Biochemist: Our target is a WG repeat-containing protein from Flavobacteriia, possibly a single domain of it, and the binder is an antibody Fv.

The target sequence: MKKYLLLLLLSVSLNGMAQEKNHYKKVFNYGEYKTDWALVQNITGTYGFINKEGKEVVPAIYLKIYPFETHKNKKYALIKNVAGAYGFIDENGQEAVKAIYWKKEEATQQLTMLTKK

The starting Fv: VH: EVQLVQSGAEVKKPGESLKISCKGSGYTLDDQIIGWVRQMPGKGLEWMGIIDLDDSETRYSPSFQGQVTISADKSITTAYLQWSSLKASDTAMYYCARRGVKGPVPFAYWGQGTLVTVSS VL: DIVMTQTPLSSPVTLGQPASISCRSSQSLVNIHGQTYLSWLQQRPGQPPRLLIYKVSNRASGVPDRFSGSGAGTDFTLKISRVEAEDVGVYYCMQATQLPWTFGGGTKVEIK

Predicted starting complex, target first:
């Protein structure tokens, strides 16, 4: 019973992924950046993330998304928007630091200030 | 001072290959996004694509995807635009441009242009 | 793709008089952070393009204060308060809010 439910969920997810893969230039392997997320690249070459259900947890609007790194006891990923501005996303896919900063160091400084206790 | 210096004008025949260059100097930014822009004779500007010199990843305009190759040599801060087989319709002025140092401003600095003429 | 439409196509102006150039985008240029990556470029005859205005209203370094940009959303304006002989050329708007980046068709400013 649970195996059939899992196969049905995988089948539905594969159908949803096939439709979203048709919109994406590339869908990368799950877990390379974060458990249960796959990096996706749309036709214009910008990056985002989908979850195992095929839902966009990070919109595919970023020129670059860097690997998650630990800062204090939480993980963040550096992001760069299409105009070259830097920010950070958290593990929920939210921008902890808005992508409006000219330099990586400015965005990192904001993250450091945000994470102080 | 930020400068972009492009390779000289080219006169070519259809079917020939060509690689033109854009060398940057006078800046110390961490990222270097260089773009290429076509201007056909008497026409406006067309965005061809960009390359990030840090990892050589390219993004193309859909109109130019598969038509040209953008590449770079980070060690000499140089971007390239390349055709494997030129057509007469490739006759145009080609500019490179890069982001600004005062903010996330694409195409704040421009090269002098490279005129490519393709005729039988 | 975001289509950028400029008007007028040609703007003959009396020396010392103002010029106004319109740029309209097919969709909002405001990104998810409230930033608008709309630029204006000047191309003098026989020269490469030159950045005039970035992020709607910020003058680039070395650009005279007679140039000003304004607008929001989908409608943007470049103004030259007093046109000088050196202002002859073609002016382009450009958006970098999303890929592909796109240019307006250009507006030619000339002295009549």
């Amino acid at each position: 019973m649970k195996k059939y439910l899992l196969l049905l969920l995988l089948s539905v997810s594969l159908n949803g992924m096939a439709q979203e893969k048709n919109h994406y230039k590339k869908v990368f392997n799950y877990g390379e950046y974060k458990t249960d997320w796959a990096l996706v690249q749309n036709i214009t070459g910008t990056y985002g993330f989908i979850n195992k259900e095929g839902k966009e947890v990070v919109p595919a609007i970023y020129l670059k998304i860097y690997p998650f790194e630990t800062h204090k006891n939480k993980k963040y990923a550096l992001i760069k928007n299409v105009a070259g501005a830097y920010g950070f996303i958290d593990e929920n896919g939210q921008e902890a630091v808005k992508a409006i900063y000219w330099k990586k160091e400015e965005a990192t400084q904001q993250l450091t200030m945000l994470t102080k206790k | 001072e930020v400068q972009l210096v492009q390779s000289g004008a080219e006169v070519k025949k259809p079917g020939e290959s060509l690689k033109i260059s854009c060398k940057g100097s006078g800046y110390t930014l961490d990222d270097q996004i260089i773009g290429w822009v076509r201007q056909m004779p008497g026409k406006g500007l067309e965005w061809m694509g960009i390359i990030d010199l840090d990892d050589s990843e390219t993004r193309y305009s859909p109109s130019f995807q598969g038509q040209v190759t953008i590449s770079a040599d980070k060690s000499i801060t140089t971007a390239y635009l390349q055709w494997s087989s030129l057509k007469a319709s490739d006759t145009a002025m080609y500019y490179c441009a890069r982001r600004g140092v005062k903010g996330p401003v694409p195409f704040a600095y421009w090269g002098q242009g490279t005129l490519v003429t393709v005729s039988s | 793709d975001i289509v950028m439409t400029q008007t007028p196509l040609s703007s003959p102006v009396t020396l010392g008089q103002p010029a106004s150039i319109s740029c309209r985008s097919s969709q909002s240029l405001v990104n998810i952070h409230g930033q608008t990556y709309l630029s204006w470029l000047q191309q003098r005859p026989g020269q490469p393009p030159r950045l005039l205005i970035y992020k709607v209203s910020n003058r680039a370094s070395g650009v005279p204060d007679r140039f000003s940009g304004s607008g929001a959303g989908t409608d943007f304006t470049l103004k030259i308060s007093r046109v000088e002989a050196e202002d002859v050329g073609v002016y382009y708007c450009m958006q970098a809010t999303q890929l592909p980046w796109t240019f307006g068709g250009g507006t030619k400013v000339e002295i009549k």

Where does the antibody sit?

Structural biologist: Mostly across strands and loops, where K64 and K80 offer positive charge and L63, V82, A83, I100 and W102 offer nonpolar surface. Every structure and binding effect here is computed, not measured. Antibody residues carry H: or L: for heavy or light chain and are numbered sequentially along each; target residues have no prefix. Each variant is compared with the template, the best design so far.

Biochemist: H:D52, in CDR-H2, forms a salt bridge with K80. Tell me plainly whether H:D52Y helps or harms binding.

Structural biologist: It harms predicted binding. The variant cannot be placed reliably, so its contacts are unknown, but a bulky, neutral tyrosine presumably cannot replace a carboxylate paired with lysine.

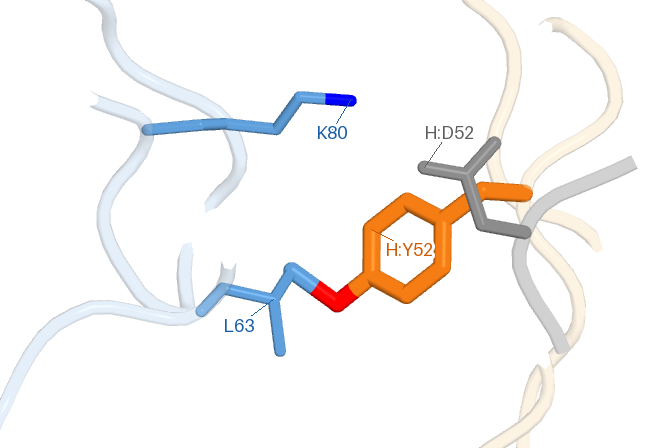
H:D52Y beside L63 and K80, with the old side chain gray, the new one orange and target residues blue. Each close-up shows one of several predicted models, with close polar atoms joined by dashes; the text follows the consensus of the predictions, so the two can differ.

Biochemist: L:Y37, in CDR-L1, hydrogen-bonds to N81 and rests against A83. Is it true that L:Y37V would leave binding unaffected?

Structural biologist: No, binding is expected to drop. No trustworthy arrangement of the complex emerges, though valine is short and has no hydroxyl, so losing the bond to N81 is a likely cause.

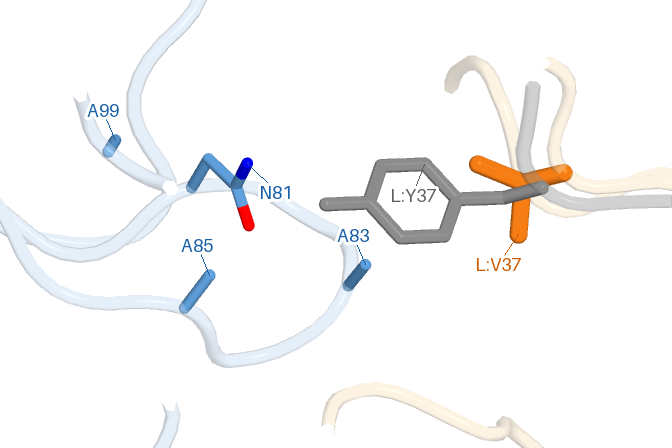
L:Y37V with target residues N81, A83, A85 and A99.

Biochemist: L:Y37D puts a polar residue in place of that same tyrosine. Would this variant outcompete the template?

Structural biologist: No, it is predicted to lose, and the starting design stays. Its placement is also uncertain. Aspartate can accept hydrogen bonds, but probably lacks the reach to meet N81 and the surface to cover A83.

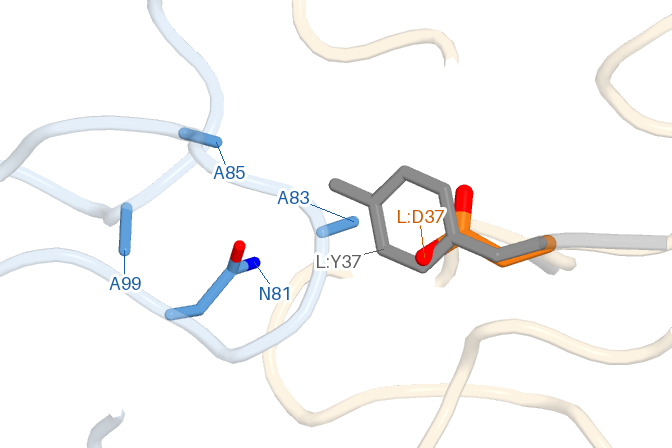
L:Y37D laid onto the template's pose, near N81, A83, A85 and A99.

Biochemist: In the same loop, L:H33 hydrogen-bonds to E95 and lies against K98, A99 and I100. State whether L:H33N is favourable or unfavourable.

Structural biologist: Favourable in the prediction, and it becomes the template. The asparagine bonds to the backbone of A99 and stays against I100, while H:R99 loses its bond to the G84 backbone. A smaller polar group may fit this target loop more comfortably, but the contacts alone do not explain the gain.

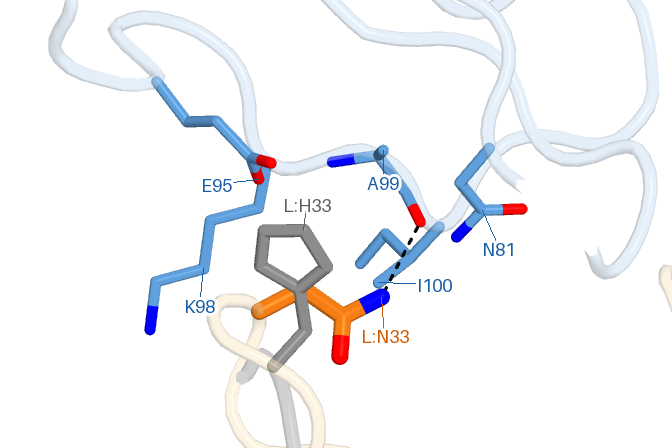
L:H33N among N81, E95, K98, A99 and I100.

Biochemist: L:W101, in CDR-L3, only grazes V82. Can L:W101Q be regarded as beneficial for engaging the target?

Structural biologist: No, it is computed to be inconsequential, so tryptophan stays. Glutamine grazes V82 too, and H:P104 loses its packing with A83. The large ring apparently adds little through so light a contact.

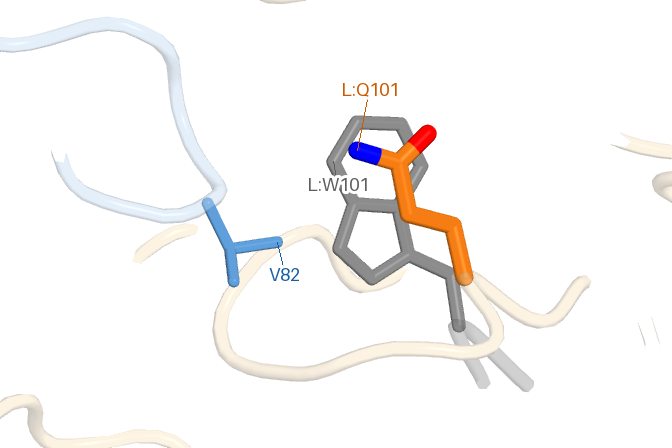
L:W101Q next to target residue V82.

Biochemist: In this template, L:Y37 rests against A83 without bonding to N81. True or false: L:Y37I changes binding very little.

Structural biologist: True, as modelled, and the template stands. Isoleucine just brushes A83, L:N33 switches its hydrogen bond from A99 to E95, and H:D52 comes against K64. With the N81 bond already absent, there may be little to lose by removing the hydroxyl.

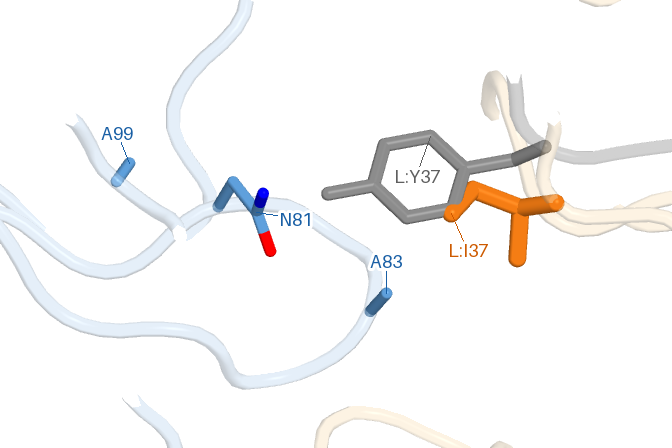
L:Y37I with target residues N81, A83 and A99.

Biochemist: H:I33, in CDR-H1, makes only glancing contact with L63, K80, V82 and G84. Does H:I33L help or harm?

Structural biologist: Neither, really, by prediction. Leucine settles against L63, while H:R59 loses its bond to the G45 backbone. Shifting the branch point may improve local packing without any net benefit.

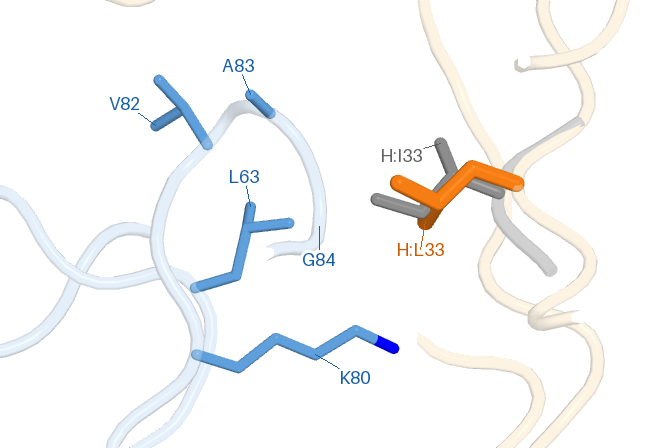
H:I33L facing L63, K80, V82, A83 and G84.

Biochemist: Would H:I33M, swapping that loosely engaged isoleucine for a flexible chain, leave binding unaffected?

Structural biologist: Yes, predicted binding is essentially unaffected. Methionine also reaches L63, which suggests that a little more nonpolar contact there is worth little.

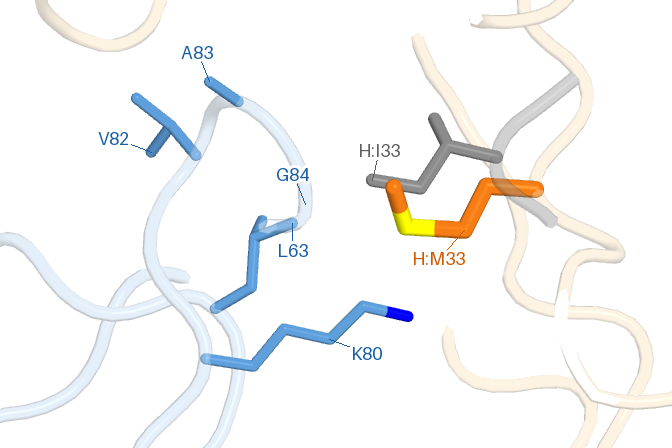
H:I33M facing L63, K80, V82, A83 and G84.

Biochemist: And would H:I33W, with far more bulk in that spot, outcompete the template?

Structural biologist: Plausibly not; they are modelled as evenly matched, so isoleucine stays. Tryptophan only skims L63 and V82. The H:D31 backbone gains a hydrogen bond to K80, and H:Q32 and H:R99 bond to the G84 backbone, yet no advantage follows. The position seems tolerant of hydrophobic shape and size.

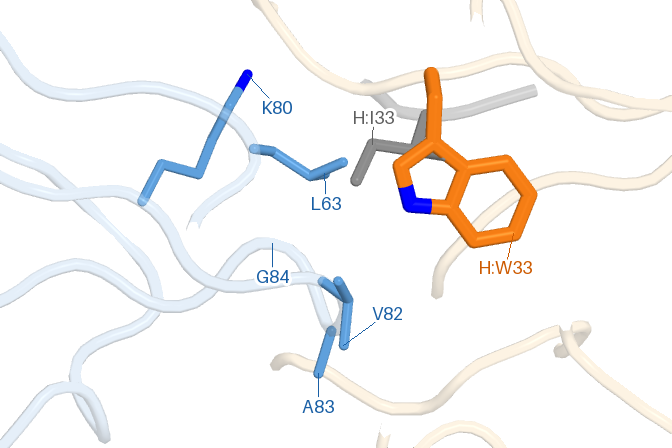
H:I33W facing L63, K80, V82, A83 and G84.

Biochemist: Back in CDR-L1, L:N31 is in faint contact with N81. Is L:N31D favourable or unfavourable?

Structural biologist: Favourable, with a large predicted gain, and it joins L:H33N in the template. Aspartate itself still hardly meets N81, but L:Y37 regains its bond to N81, L:N33 bonds to E95 instead of A99, and H:P104 meets G84. H:D31 loses a bond to Y86. I infer that the carboxylate helps position its loop, or suits the nearby positive charge of K98, though no salt bridge appears.

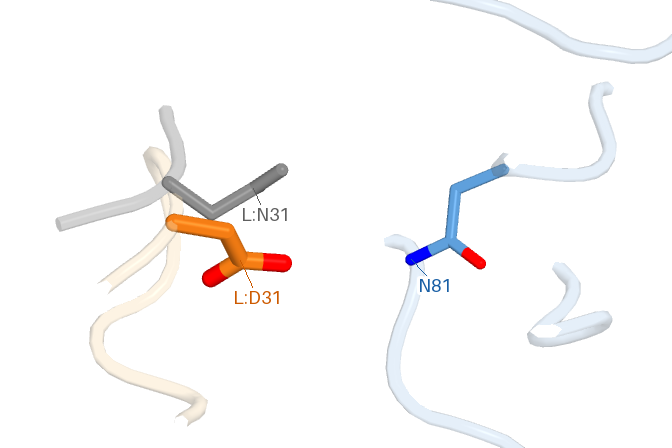
L:N31D next to target residue N81.

Biochemist: H:R59, in CDR-H2, lies along G45 and L63 and hydrogen-bonds to their backbones. Can H:R59Y be regarded as beneficial?

Structural biologist: No, its computed effect is negligible, and arginine stays. Tyrosine preserves that packing and the L63 bond, although the G45 bond goes, as does the contact of H:P104 with G84. Another long side chain with a hydrogen-bond donor seems able to do much the same job.

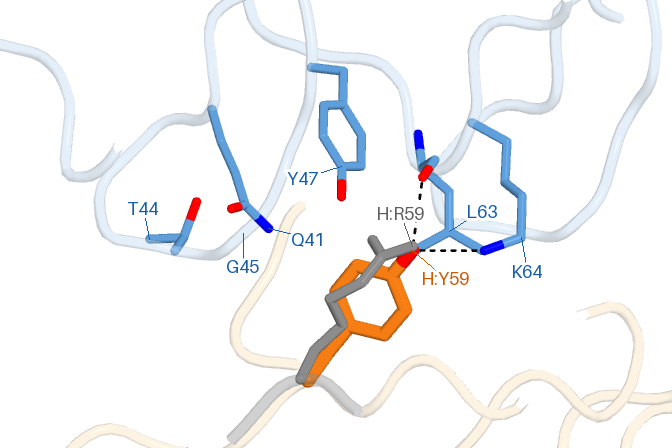
H:R59Y among Q41, T44, G45, Y47, L63 and K64.

Biochemist: L:W101 still only brushes V82. True or false: compared with the template, L:W101Y changes binding very little.

Structural biologist: True in the prediction, so it is not kept. Tyrosine bonds to the V82 backbone, H:I50 meets L63 and H:P106 meets A83, but H:P104 loses its packing with A83 and G84. The gains and losses may cancel.

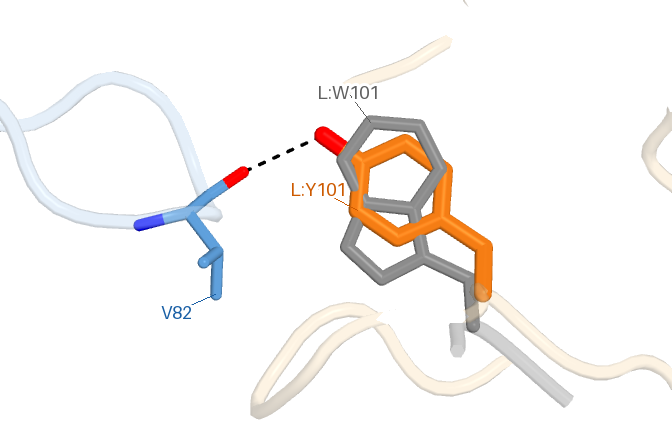
L:W101Y next to target residue V82.

Biochemist: L:Y37 now bonds to N81 as well as touching A83. On this template, does L:Y37I help or harm?

Structural biologist: It harms predicted binding greatly, so tyrosine stays. Isoleucine still covers A83, but its side chain cannot bond to N81. H:P104 comes away from G84, and new contacts between H:D31 and Y86 do not compensate. The same mutation is neutral on the template lacking the N81 bond, so tyrosine's value probably depends on the loop presenting it to N81.

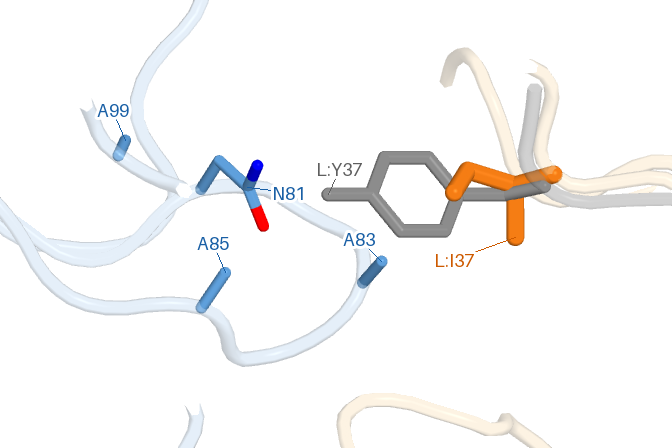
L:Y37I with target residues N81, A83, A85 and A99.

Biochemist: L:N33 hydrogen-bonds to E95 and sits against K98 and I100. Is it true that L:N33S would leave binding unaffected?

Structural biologist: Yes, essentially, as computed, and asparagine stays. Serine keeps the E95 bond, tucks against A99 and bonds to its backbone. H:P106 gains A83, H:P104 loses G84, and L:Y37 loses its N81 bond. The new contacts may offset that loss, or the tyrosine may contribute more than its hydrogen bond.

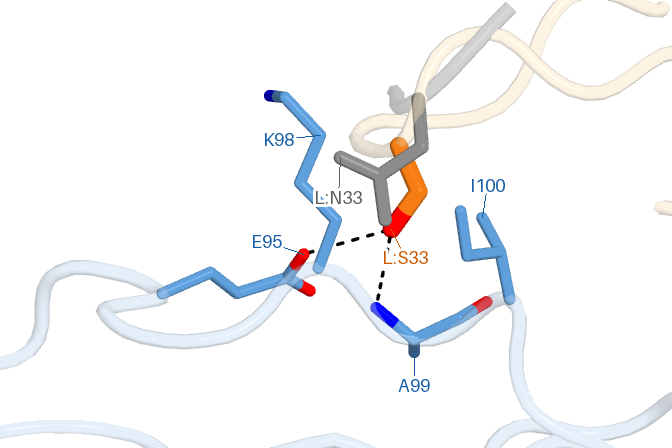
L:N33S among E95, K98, A99 and I100.

Biochemist: In CDR-H3, H:K102 scarcely reaches the target's W102. Would the H:K102A variant outcompete the template?

Structural biologist: Plausibly not; the predictions put them level, and lysine stays. Alanine is similarly marginal to W102, so neither length nor positive charge appears important here.

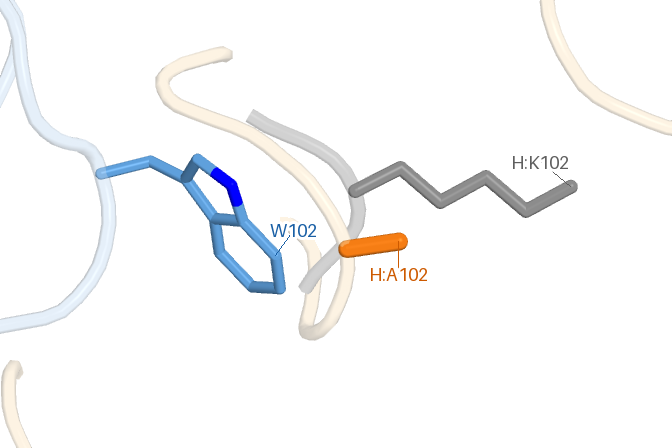
H:K102A next to target residue W102.

Biochemist: Its neighbour H:G103 also touches W102 only lightly. State whether H:G103E is favourable or unfavourable.

Structural biologist: Favourable, as modelled, and it enters the template. The glutamate hydrogen-bonds to W102 through its own backbone. H:R99 now leans on W102 and H:D31 bonds to and lies against Y86, while H:P104 gives up packing with A83, G84 and A85. Since the carboxylate has no evident partner, replacing flexible glycine may favour a loop shape that suits W102.

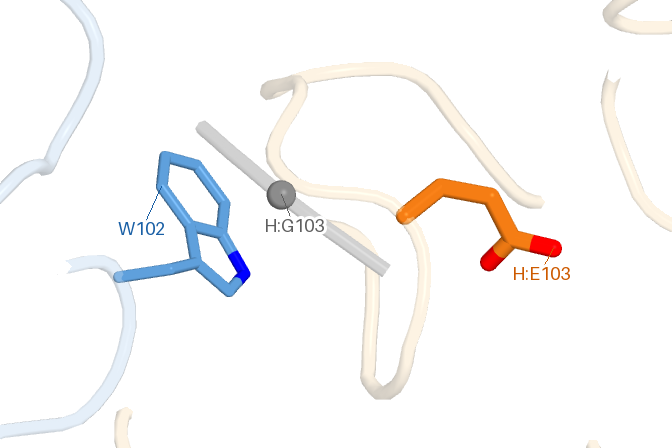
H:G103E next to target residue W102.

Biochemist: H:R99, in the same loop, bonds to the backbones of G84 and W102 and leans on W102. Can H:R99G be regarded as beneficial?

Structural biologist: No, it is predicted to make little difference, and arginine stays. Glycine retains only a trace of contact with W102. The salt bridges from H:D31 to K80 and H:D52 to K64 go, as does the packing of H:D31 with Y86. Meanwhile H:I33 meets L63, and H:D54 touches and bonds to Y66. The interface may resettle, but the contacts do not really explain why so much loss is tolerated.

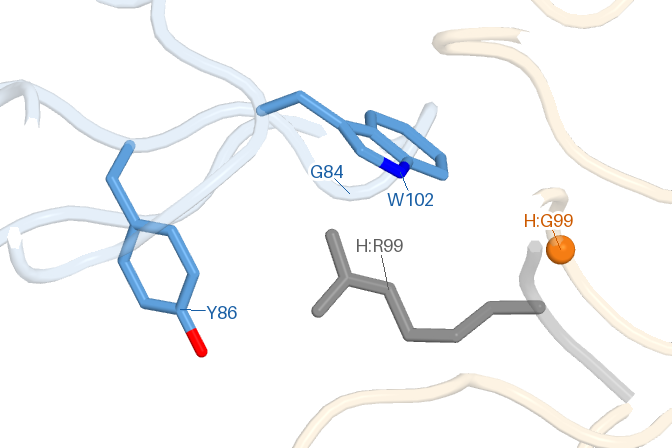
H:R99G with target residues G84, Y86 and W102.

Biochemist: Which design comes out best overall?

Structural biologist: The one carrying H:G103E/L:N31D/L:H33N. It is predicted to bind far better than the start, and its interface is modelled with confidence.

Its sequence: VH: EVQLVQSGAEVKKPGESLKISCKGSGYTLDDQIIGWVRQMPGKGLEWMGIIDLDDSETRYSPSFQGQVTISADKSITTAYLQWSSLKASDTAMYYCARRGVKEPVPFAYWGQGTLVTVSS VL: DIVMTQTPLSSPVTLGQPASISCRSSQSLVDINGQTYLSWLQQRPGQPPRLLIYKVSNRASGVPDRFSGSGAGTDFTLKISRVEAEDVGVYYCMQATQLPWTFGGGTKVEIK

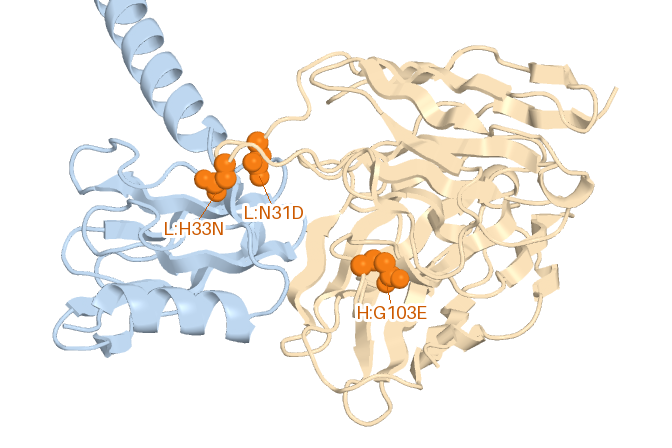
The whole final complex, with the target pale blue, the binder pale orange and the side chains of H:G103E/L:N31D/L:H33N as orange spheres.

Biochemist: So what does this target want from a binder?

Structural biologist: The predictions favour acidic heavy-chain residues facing its lysines: H:D31 and H:D52 pair with K80, and H:D52 and H:D55 with K64, although only H:D52 is probed by a mutation. In CDR-L1 they favour aspartate at L:31, a small polar residue such as asparagine or serine at L:33 near E95, and tyrosine at L:37 spanning N81 and A83. In CDR-H3 they prefer glutamate to glycine at H:103, with the loop's backbone engaging W102.

Around these, H:E57 bonds to Y47, L:I32 covers I61, and L:L99 lies against T44, T46 and V82, all unvaried here. Arginine and tyrosine serve about equally at H:59, and H:33 accepts varied hydrophobic residues. The substitutions at H:99, H:102 and L:101 leave predicted binding much the same.

Biochemist: And what should a designer avoid?

Structural biologist: The predictions argue against trading the H:D52 carboxylate for a bulky neutral ring, and against shorter replacements for L:Y37 wherever it reaches N81. They also caution against assuming that an added contact will improve predicted binding, or that a mutation modelled as harmless on one template is harmless on another.